# Designing a minibinder against an archaeal VOC family protein

The target is a VOC family protein from Archaea.

Target sequence: MPPGFTAVTPYLTVDDPDELLDFAKAAFDAEEVKDQRALGPDGKLMHTAFRVEGCIIETGRASSSWKALPAAIHLYVRDADAAYGRALKAGGASLHEVRDMEYGERSGAVRDSCGNHWYIATYTGLPAKNR

Starting binder sequence: GAAKLLEDNIGVLASQARQLRPLTGLTLQEYTKKFYEFAQEHEDDGLTADEILSRFAQEVAREALQ

In silico complex, binder last:
């Protein structure tokens, strides 16, 4: 595998990769993988990648042949309340508020301006058995 | 044309550039710029997108091995 990539690497086709990158930076402290950046001859951003929680996500500009394909990403973070709050401030729309789930996570969901769903979760685990 | 080929194939080009980078030393931006120029040179050759992509990757790899 190329350095920094994982066996499953999301590729997000969106109408505006700049908007997605800015959202991810603001919401999740994403850091662009700049050697994956490519501009077209007109100077528009055609492709880039960014790192969230140590994982690379790629994004490419939609075209007539490859229309925008909204995705759902389940993202595990240290503090789901903080990340959810930042995602809203970054222009995301709430799908579900953050709450404690009986199956061992604290999670909420946000839709970004590109139409992707972000399920933002802090893993809490099931209650420990008495021992 | 070349601009449409670039737009329609940016994901493939990103994969090729990463795979070939140990051999070529080209960043994605450099690889795509070279592809755009190659595509312009072959606009009138009656080639499919796949043929242009394949020939480009082969030529870049061949040049790097010289």
């Amino acid at each position: 595998m190329p350095p920094g990539f994982t066996a499953v690497t999301p590729y997000l086709t969106v109408d505006d990769p700049d908007e997605l990158l800015d959202f991810a930076k603001a919401a999740f402290d994403a850091e662009e993988v700049k050697d994956q950046r490519a501009l077209g001859p007109d100077g528009k951003l055609m492709h880039t990648a960014f790192r969230v929680e140590g994982c690379i996500i790629e994004t490419g500009r939609a075209s007539s042949s490859w229309k925008a394909l909204p995705a759902a990403i389940h993202l595990y973070v240290r503090d789901a309340d903080a990340a959810y709050g930042r995602a809203l401030k970054a222009g995301g729309a709430s799908l579900h508020e953050v709450r404690d789930m009986e199956y061992g996570e604290r999670s909420g969901a946000v839709r970004d301006s590109c139409g992707n769903h972000w399920y933002i979760a802090t893993y809490t685990g099931l209650p420990a058995k008495n021992r | 044309g070349a601009a449409k080929l670039l737009e329609d194939n940016i994901g493939v080009l990103a994969s090729q550039a990463r795979q070939l980078r140990p051999l070529t030393g080209l960043t994605l931006q450099e690889y795509t710029k070279k592809f755009y120029e190659f595509a312009q040179e072959h606009e009138d050759d009656g080639l499919t997108a796949d043929e242009i992509l394949s020939r480009f990757a082969q030529e870049v790899a061949r040049e790097a091995l010289q």

Every structure and binding effect described here is computed, not measured.

## Helix 1 and the turn into helix 2

Problem 1. Is the binder's D8N/I10W variant expected to keep, gain or lose binding?

Solution. It is likely to lose binding, so the starting design remains the running best. In helix 1, D8 hydrogen-bonds to target S63, S65 and W66, while I10 rests against target M46 and H47. The variant cannot be placed reliably on the target, so its contacts offer no explanation, and neither substitution can be singled out.

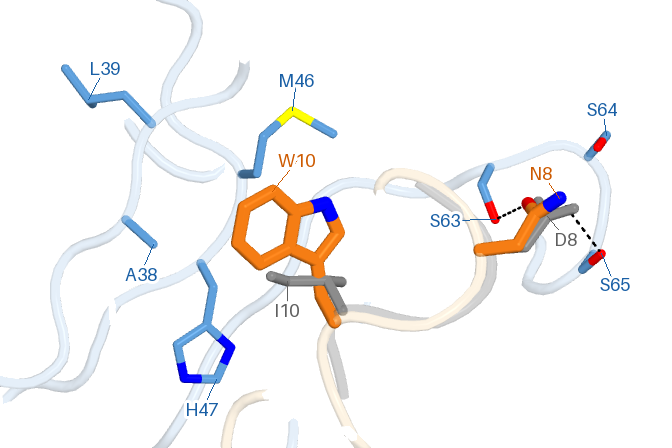
D8N/I10W near target M46, H47 and S63 to S65, with old side chains gray, new ones orange and target residues blue. Dashes in these pictures mark polar contacts in a single prediction; some don't hold up in repeat predictions, and the text doesn't count them.

Problem 2. Would G11H/T27N disrupt binding?

Solution. No, it enhances predicted binding, and both substitutions are carried forward. In helix 1, G11 only grazes target Y11, whereas histidine lays its ring against the target's aromatic Y11 and W66. In the following loop, N27 sits more snugly against target D35 than threonine does. Binder Q29 also gains a backbone hydrogen bond with target R37. Either substitution, or both, may supply the benefit.

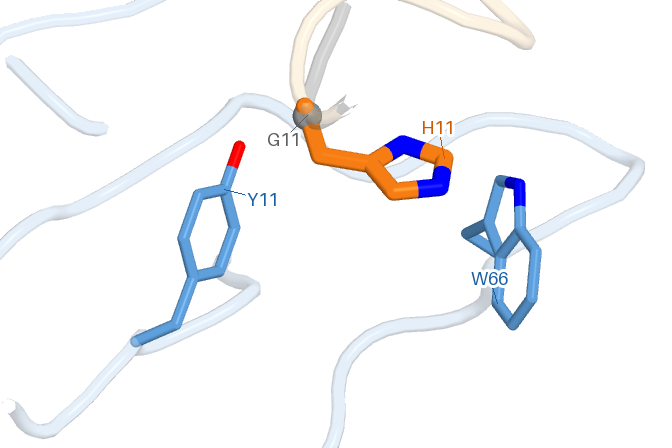
G11H beside target Y11 and W66.

Problem 3. Is L28F/Q29N, in helix 2, a gain-of-affinity pair?

Solution. No, it reduces predicted affinity and is dropped. Phenylalanine meets target Q36, A38 and H47, as leucine does. N29 keeps glutamine's hydrogen bonds but no longer leans on target L39, while binder T32 gains contact with target A38. The larger ring may fit less comfortably, though this step cannot separate the substitutions.

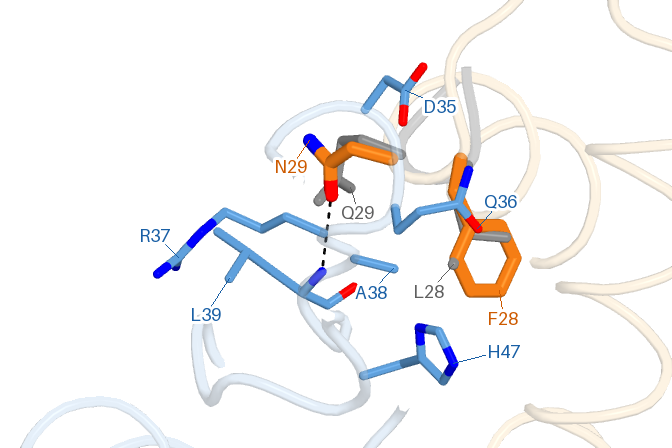
L28F/Q29N with target D35 to L39 and H47.

Problem 4. Should we expect D8E/Q29D to keep, gain or lose binding?

Solution. It is likely to gain binding, and becomes the running best. E8 preserves aspartate's contacts and adds hydrogen bonds to target S64 and the backbone of S64 and S65, plausibly because its carboxylate reaches farther into this serine loop. D29 retains glutamine's hydrogen bonds but gives up packing against target L39. The gain belongs to the pair.

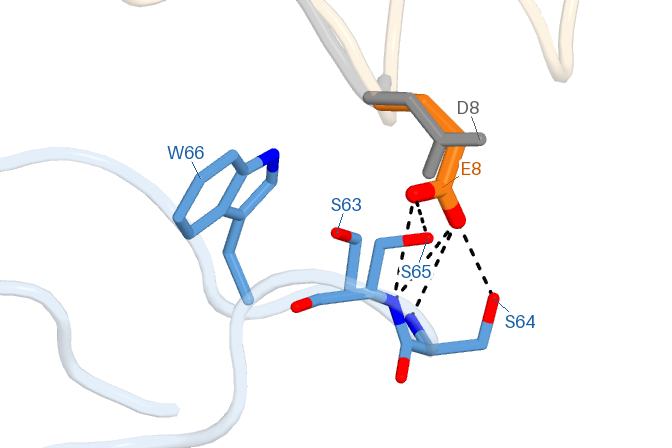
D8E beside target S63, S64, S65 and W66.

## Facing target D35 to L39

Problem 5. Would D29N disrupt binding?

Solution. No, predicted binding looks undisturbed, and the running best keeps D29. Both residues touch target A38, pair backbones with target R37 and hydrogen-bond to the backbone of target L39. Asparagine is similar in shape but neutral, which suggests that the charge is dispensable.

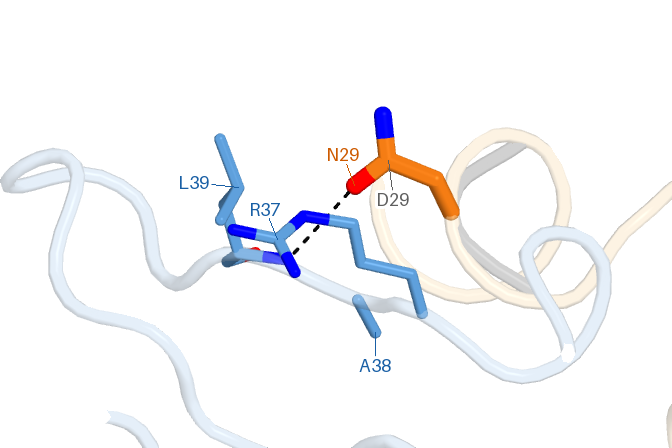
D29N alongside target R37, A38 and L39.

Problem 6. Is D29M a gain-of-affinity substitution?

Solution. No, it reduces computed affinity, so D29 stays. Methionine keeps the backbone pairing and lies against target R37 and L39, but loses the A38 contact and the hydrogen bond to the L39 backbone. This stretch of the target seems to prefer a polar partner to extra hydrophobic surface.

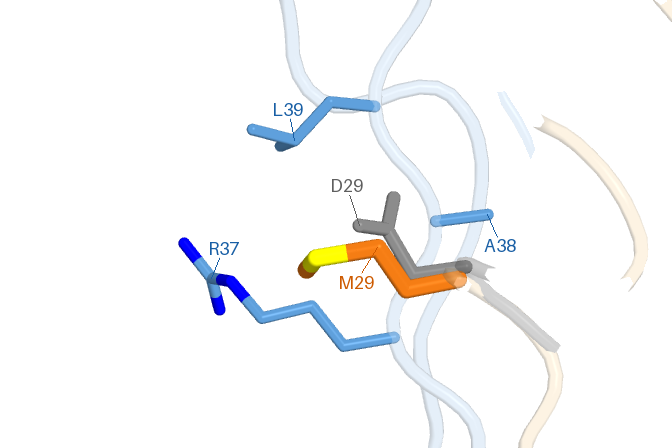
D29M alongside target R37, A38 and L39.

Problem 7. What do you expect of A17Q: binding kept, gained or lost?

Solution. It is likely to gain binding, and Q17 joins the running best. Alanine makes no lasting contact from this helix 1 position, while glutamine reaches target D35 and Q36 with hydrogen bonds. Its amide, both donor and acceptor, probably suits that polar patch. Elsewhere, binder L6 gains target P41, binder E7 leaves target M46, and binder E8 loses its bonds to target S63 and the S64 backbone.

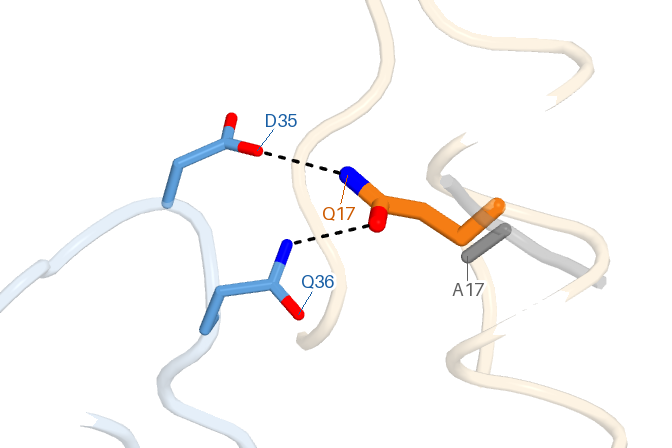
A17Q with target D35 and Q36.

Problem 8. Would E7A, in helix 1, disrupt binding?

Solution. No, modelled binding looks undisturbed, and E7 is retained. Glutamate rests on target S63, whereas alanine only brushes S63 and M46. Binder E8 also picks up a hydrogen bond to target S64. Trimming a side chain at no apparent cost suggests that it contributes little.

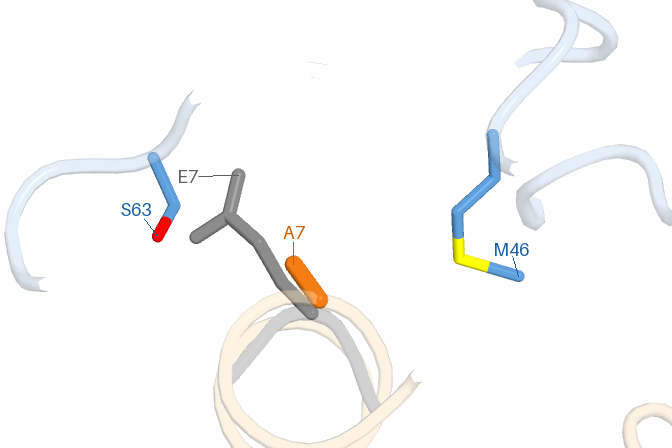
E7A near target M46 and S63.

Problem 9. Is L28Q a gain-of-affinity substitution?

Solution. No, predicted affinity falls, and L28 stays. Glutamine keeps the backbone bond to target D35 and contact with Q36 and A38, but trades target H47 for R37. Binder Q17 loses its bond to target D35, and contacts shift around binder positions 6 to 8. A compact hydrophobic side chain probably fits beside target H47 better than an amide.

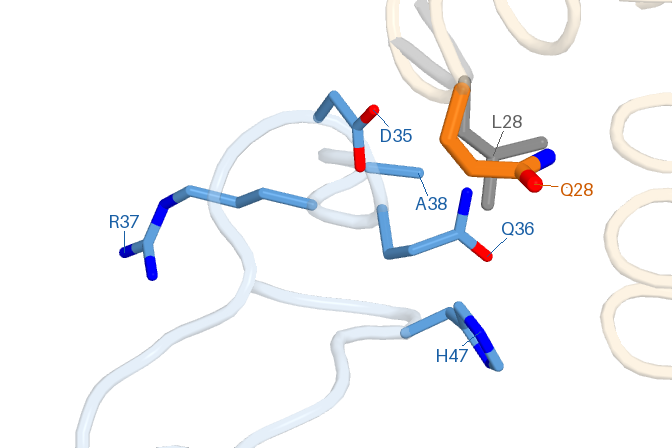
L28Q among target D35 to A38 and H47.

## The helix 1 arginines and the other helices

Problem 10. Is the R18H variant expected to keep, gain or lose binding?

Solution. It is likely to lose a great deal of binding, and is set aside. Both residues contact target P2 and F5 and hydrogen-bond to target Q36, but only arginine forms a salt bridge with target E58. Histidine is shorter and mostly neutral, so the missing bridge is a plausible cause. The bond from binder Q17 to target D35 also disappears.

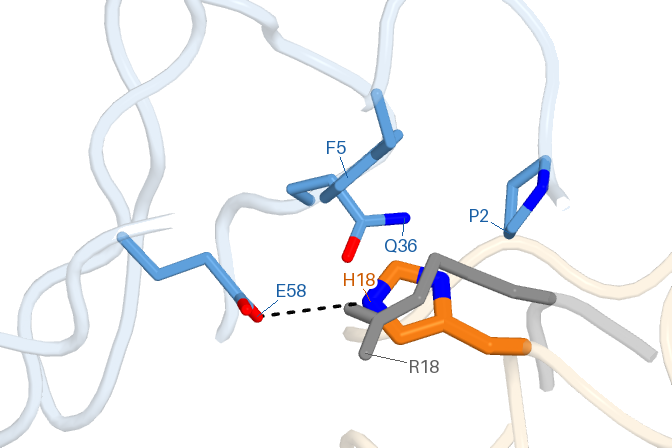
R18H with target P2, F5, Q36 and E58.

Problem 11. Would D29N/Q58E disrupt binding?

Solution. No, computed binding is about the same, and neither substitution is adopted. N29 again reproduces aspartate's contacts with target R37, A38 and L39. Binder position 58, in helix 3, has no persistent contact with the target as either glutamine or glutamate.

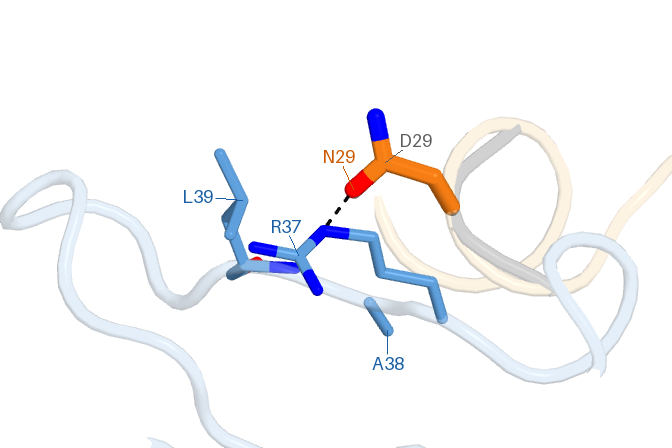
D29N next to target R37, A38 and L39.

Problem 12. Does E8P/R18Q bring a gain in affinity?

Solution. No, it sharply reduces predicted affinity and is discarded. P8 keeps the backbone bond to target W66 but loses target S65, and proline may also strain helix 1. Q18 still meets target P2, F5 and Q36, yet offers target E58 only a hydrogen bond in place of the salt bridge. Both changes could contribute.

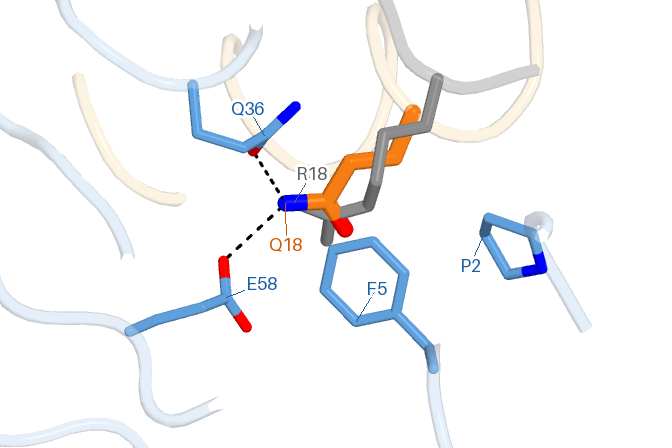
R18Q with target P2, F5, Q36 and E58.

Problem 13. Would you expect R21T to keep, gain or lose binding?

Solution. A large loss is predicted, so R21 stays. From helix 1, arginine lies against target D35 and forms a salt bridge with it. Threonine makes no stable contact, and binder Q17 also lets go of target D35. Reach and positive charge probably both matter at this acidic site.

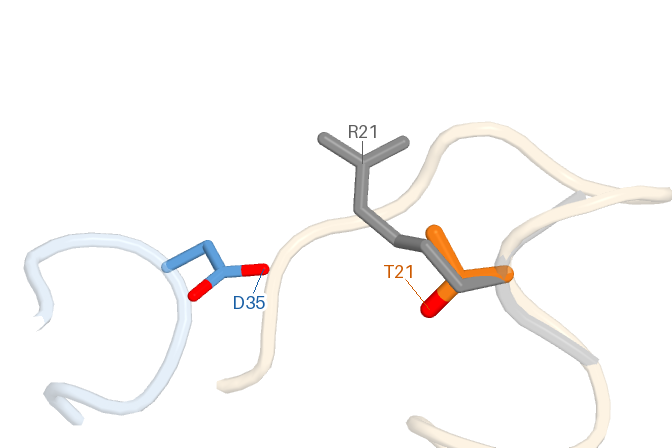
R21T opposite target D35.

Problem 14. Would R18E disrupt binding?

Solution. Yes, predicted binding is severely disrupted, and R18 is retained. Glutamate still touches target P2 and hydrogen-bonds to Q36, but loses the packing against target F5 and Q36 and the bridge to target E58. The reversed charge probably turns attraction into repulsion.

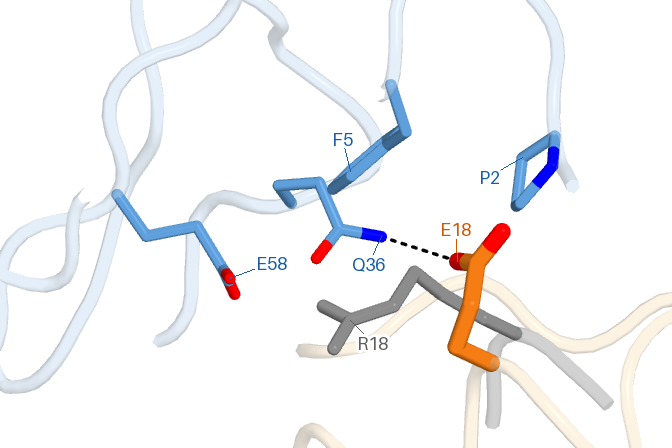
R18E with target P2, F5, Q36 and E58.

## Along the face of helix 1

Problem 15. Is E7L a gain-of-affinity substitution?

Solution. No, predicted affinity is essentially unchanged, so E7 stays. Leucine keeps the contact with target S63 and adds a hydrophobic one with target M46. Together with the alanine step, this suggests a tolerant position where extra contact earns little.

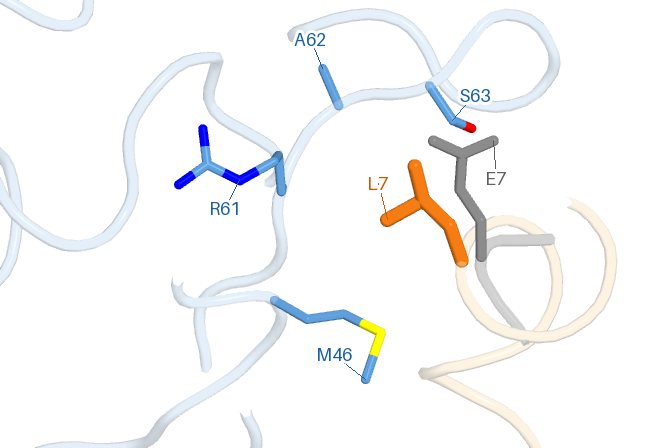
E7L near target M46, R61, A62 and S63.

Problem 16. Is E7A/E8D expected to keep, gain or lose binding?

Solution. It is likely to keep it, and the running best stands. A7 leaves target S63 and only skims M46 and W66. D8 no longer nestles against target S65 but preserves the hydrogen bonds to S65 and W66. Either acid seems workable here, a reason not to credit step 4 to glutamate's length alone.

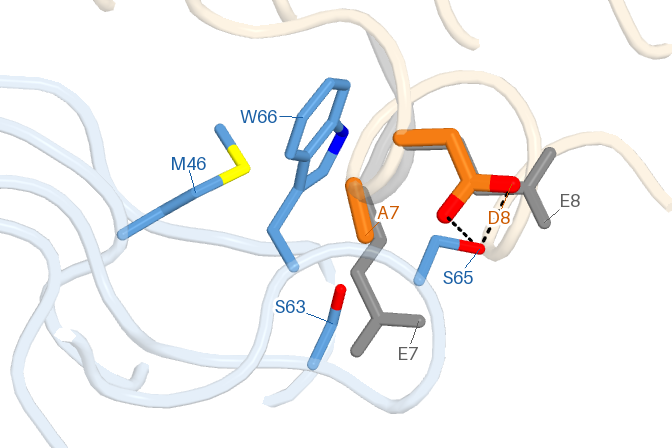
E7A/E8D with target M46, S63, S65 and W66.

Problem 17. Would R18N disrupt binding?

Solution. Yes, modelled binding is greatly weakened, and the substitution is dropped. Asparagine still touches target P2 and F5 and hydrogen-bonds to Q36, but lacks arginine's packing against target Q36 and its bridge to target E58. Every replacement tried at position 18 loses that bridge, pointing to a need for a long, positive side chain.

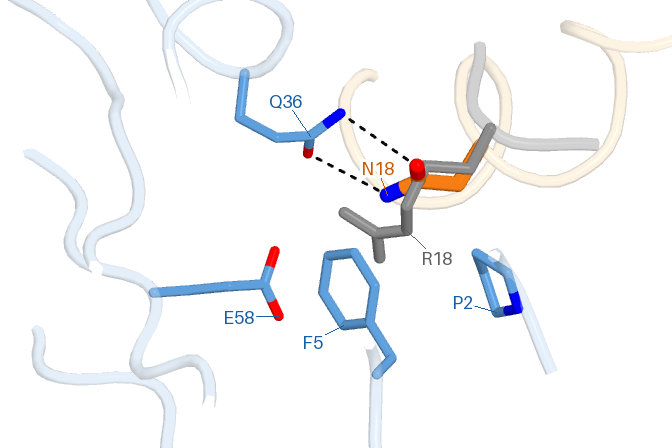
R18N with target P2, F5, Q36 and E58.

Problem 18. Is L6D a gain-of-affinity substitution?

Solution. No, computed affinity drops steeply, and L6 stays. Leucine, early in helix 1, sits against target P41 and M46, while aspartate keeps only M46. A new hydrogen bond from binder E8 to target S64 does not compensate. Placing a charge against this nonpolar patch is probably costly.

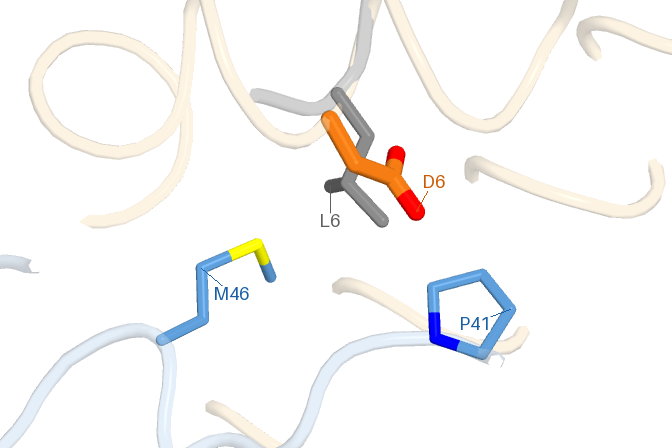
L6D beside target P41 and M46.

## The whole interface

The overall best design comes from step 7 and carries D8E/G11H/A17Q/T27N/Q29D. It is predicted to bind far better than the starting design, with a confidently modelled interface.

Final binder sequence: GAAKLLEENIHVLASQQRQLRPLTGLNLDEYTKKFYEFAQEHEDDGLTADEILSRFAQEVAREALQ

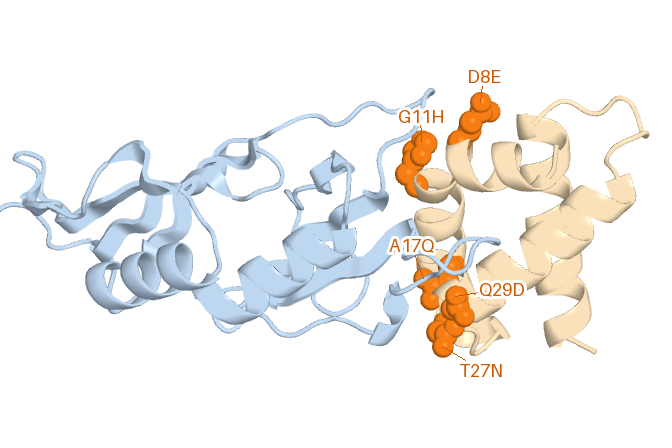
The final complex, with the target pale blue, the binder pale orange and side chains that differ from the start as orange spheres.

Above all, the predictions favor arginines at binder positions 18 and 21, paired with target E58 and D35 respectively, and a hydrophobic residue such as leucine at 6, against target P41 and M46. They also favor glutamine at 17 for hydrogen bonds to target D35 and Q36, leucine at 28 beside target H47, and aspartate or asparagine at 29 for the backbone of target L39.

Binder H11 and N27 are favored as a pair, and an acid at 8 appears to suit the target's serine loop, though it is never varied alone. Position 7 tolerates glutamate, alanine or leucine.

The predictions argue against replacing either arginine, putting an acid at 6, making 28 polar or placing methionine at 29. D8N/I10W, L28F/Q29N and E8P/R18Q are disfavored as pairs, with each substitution's share unresolved.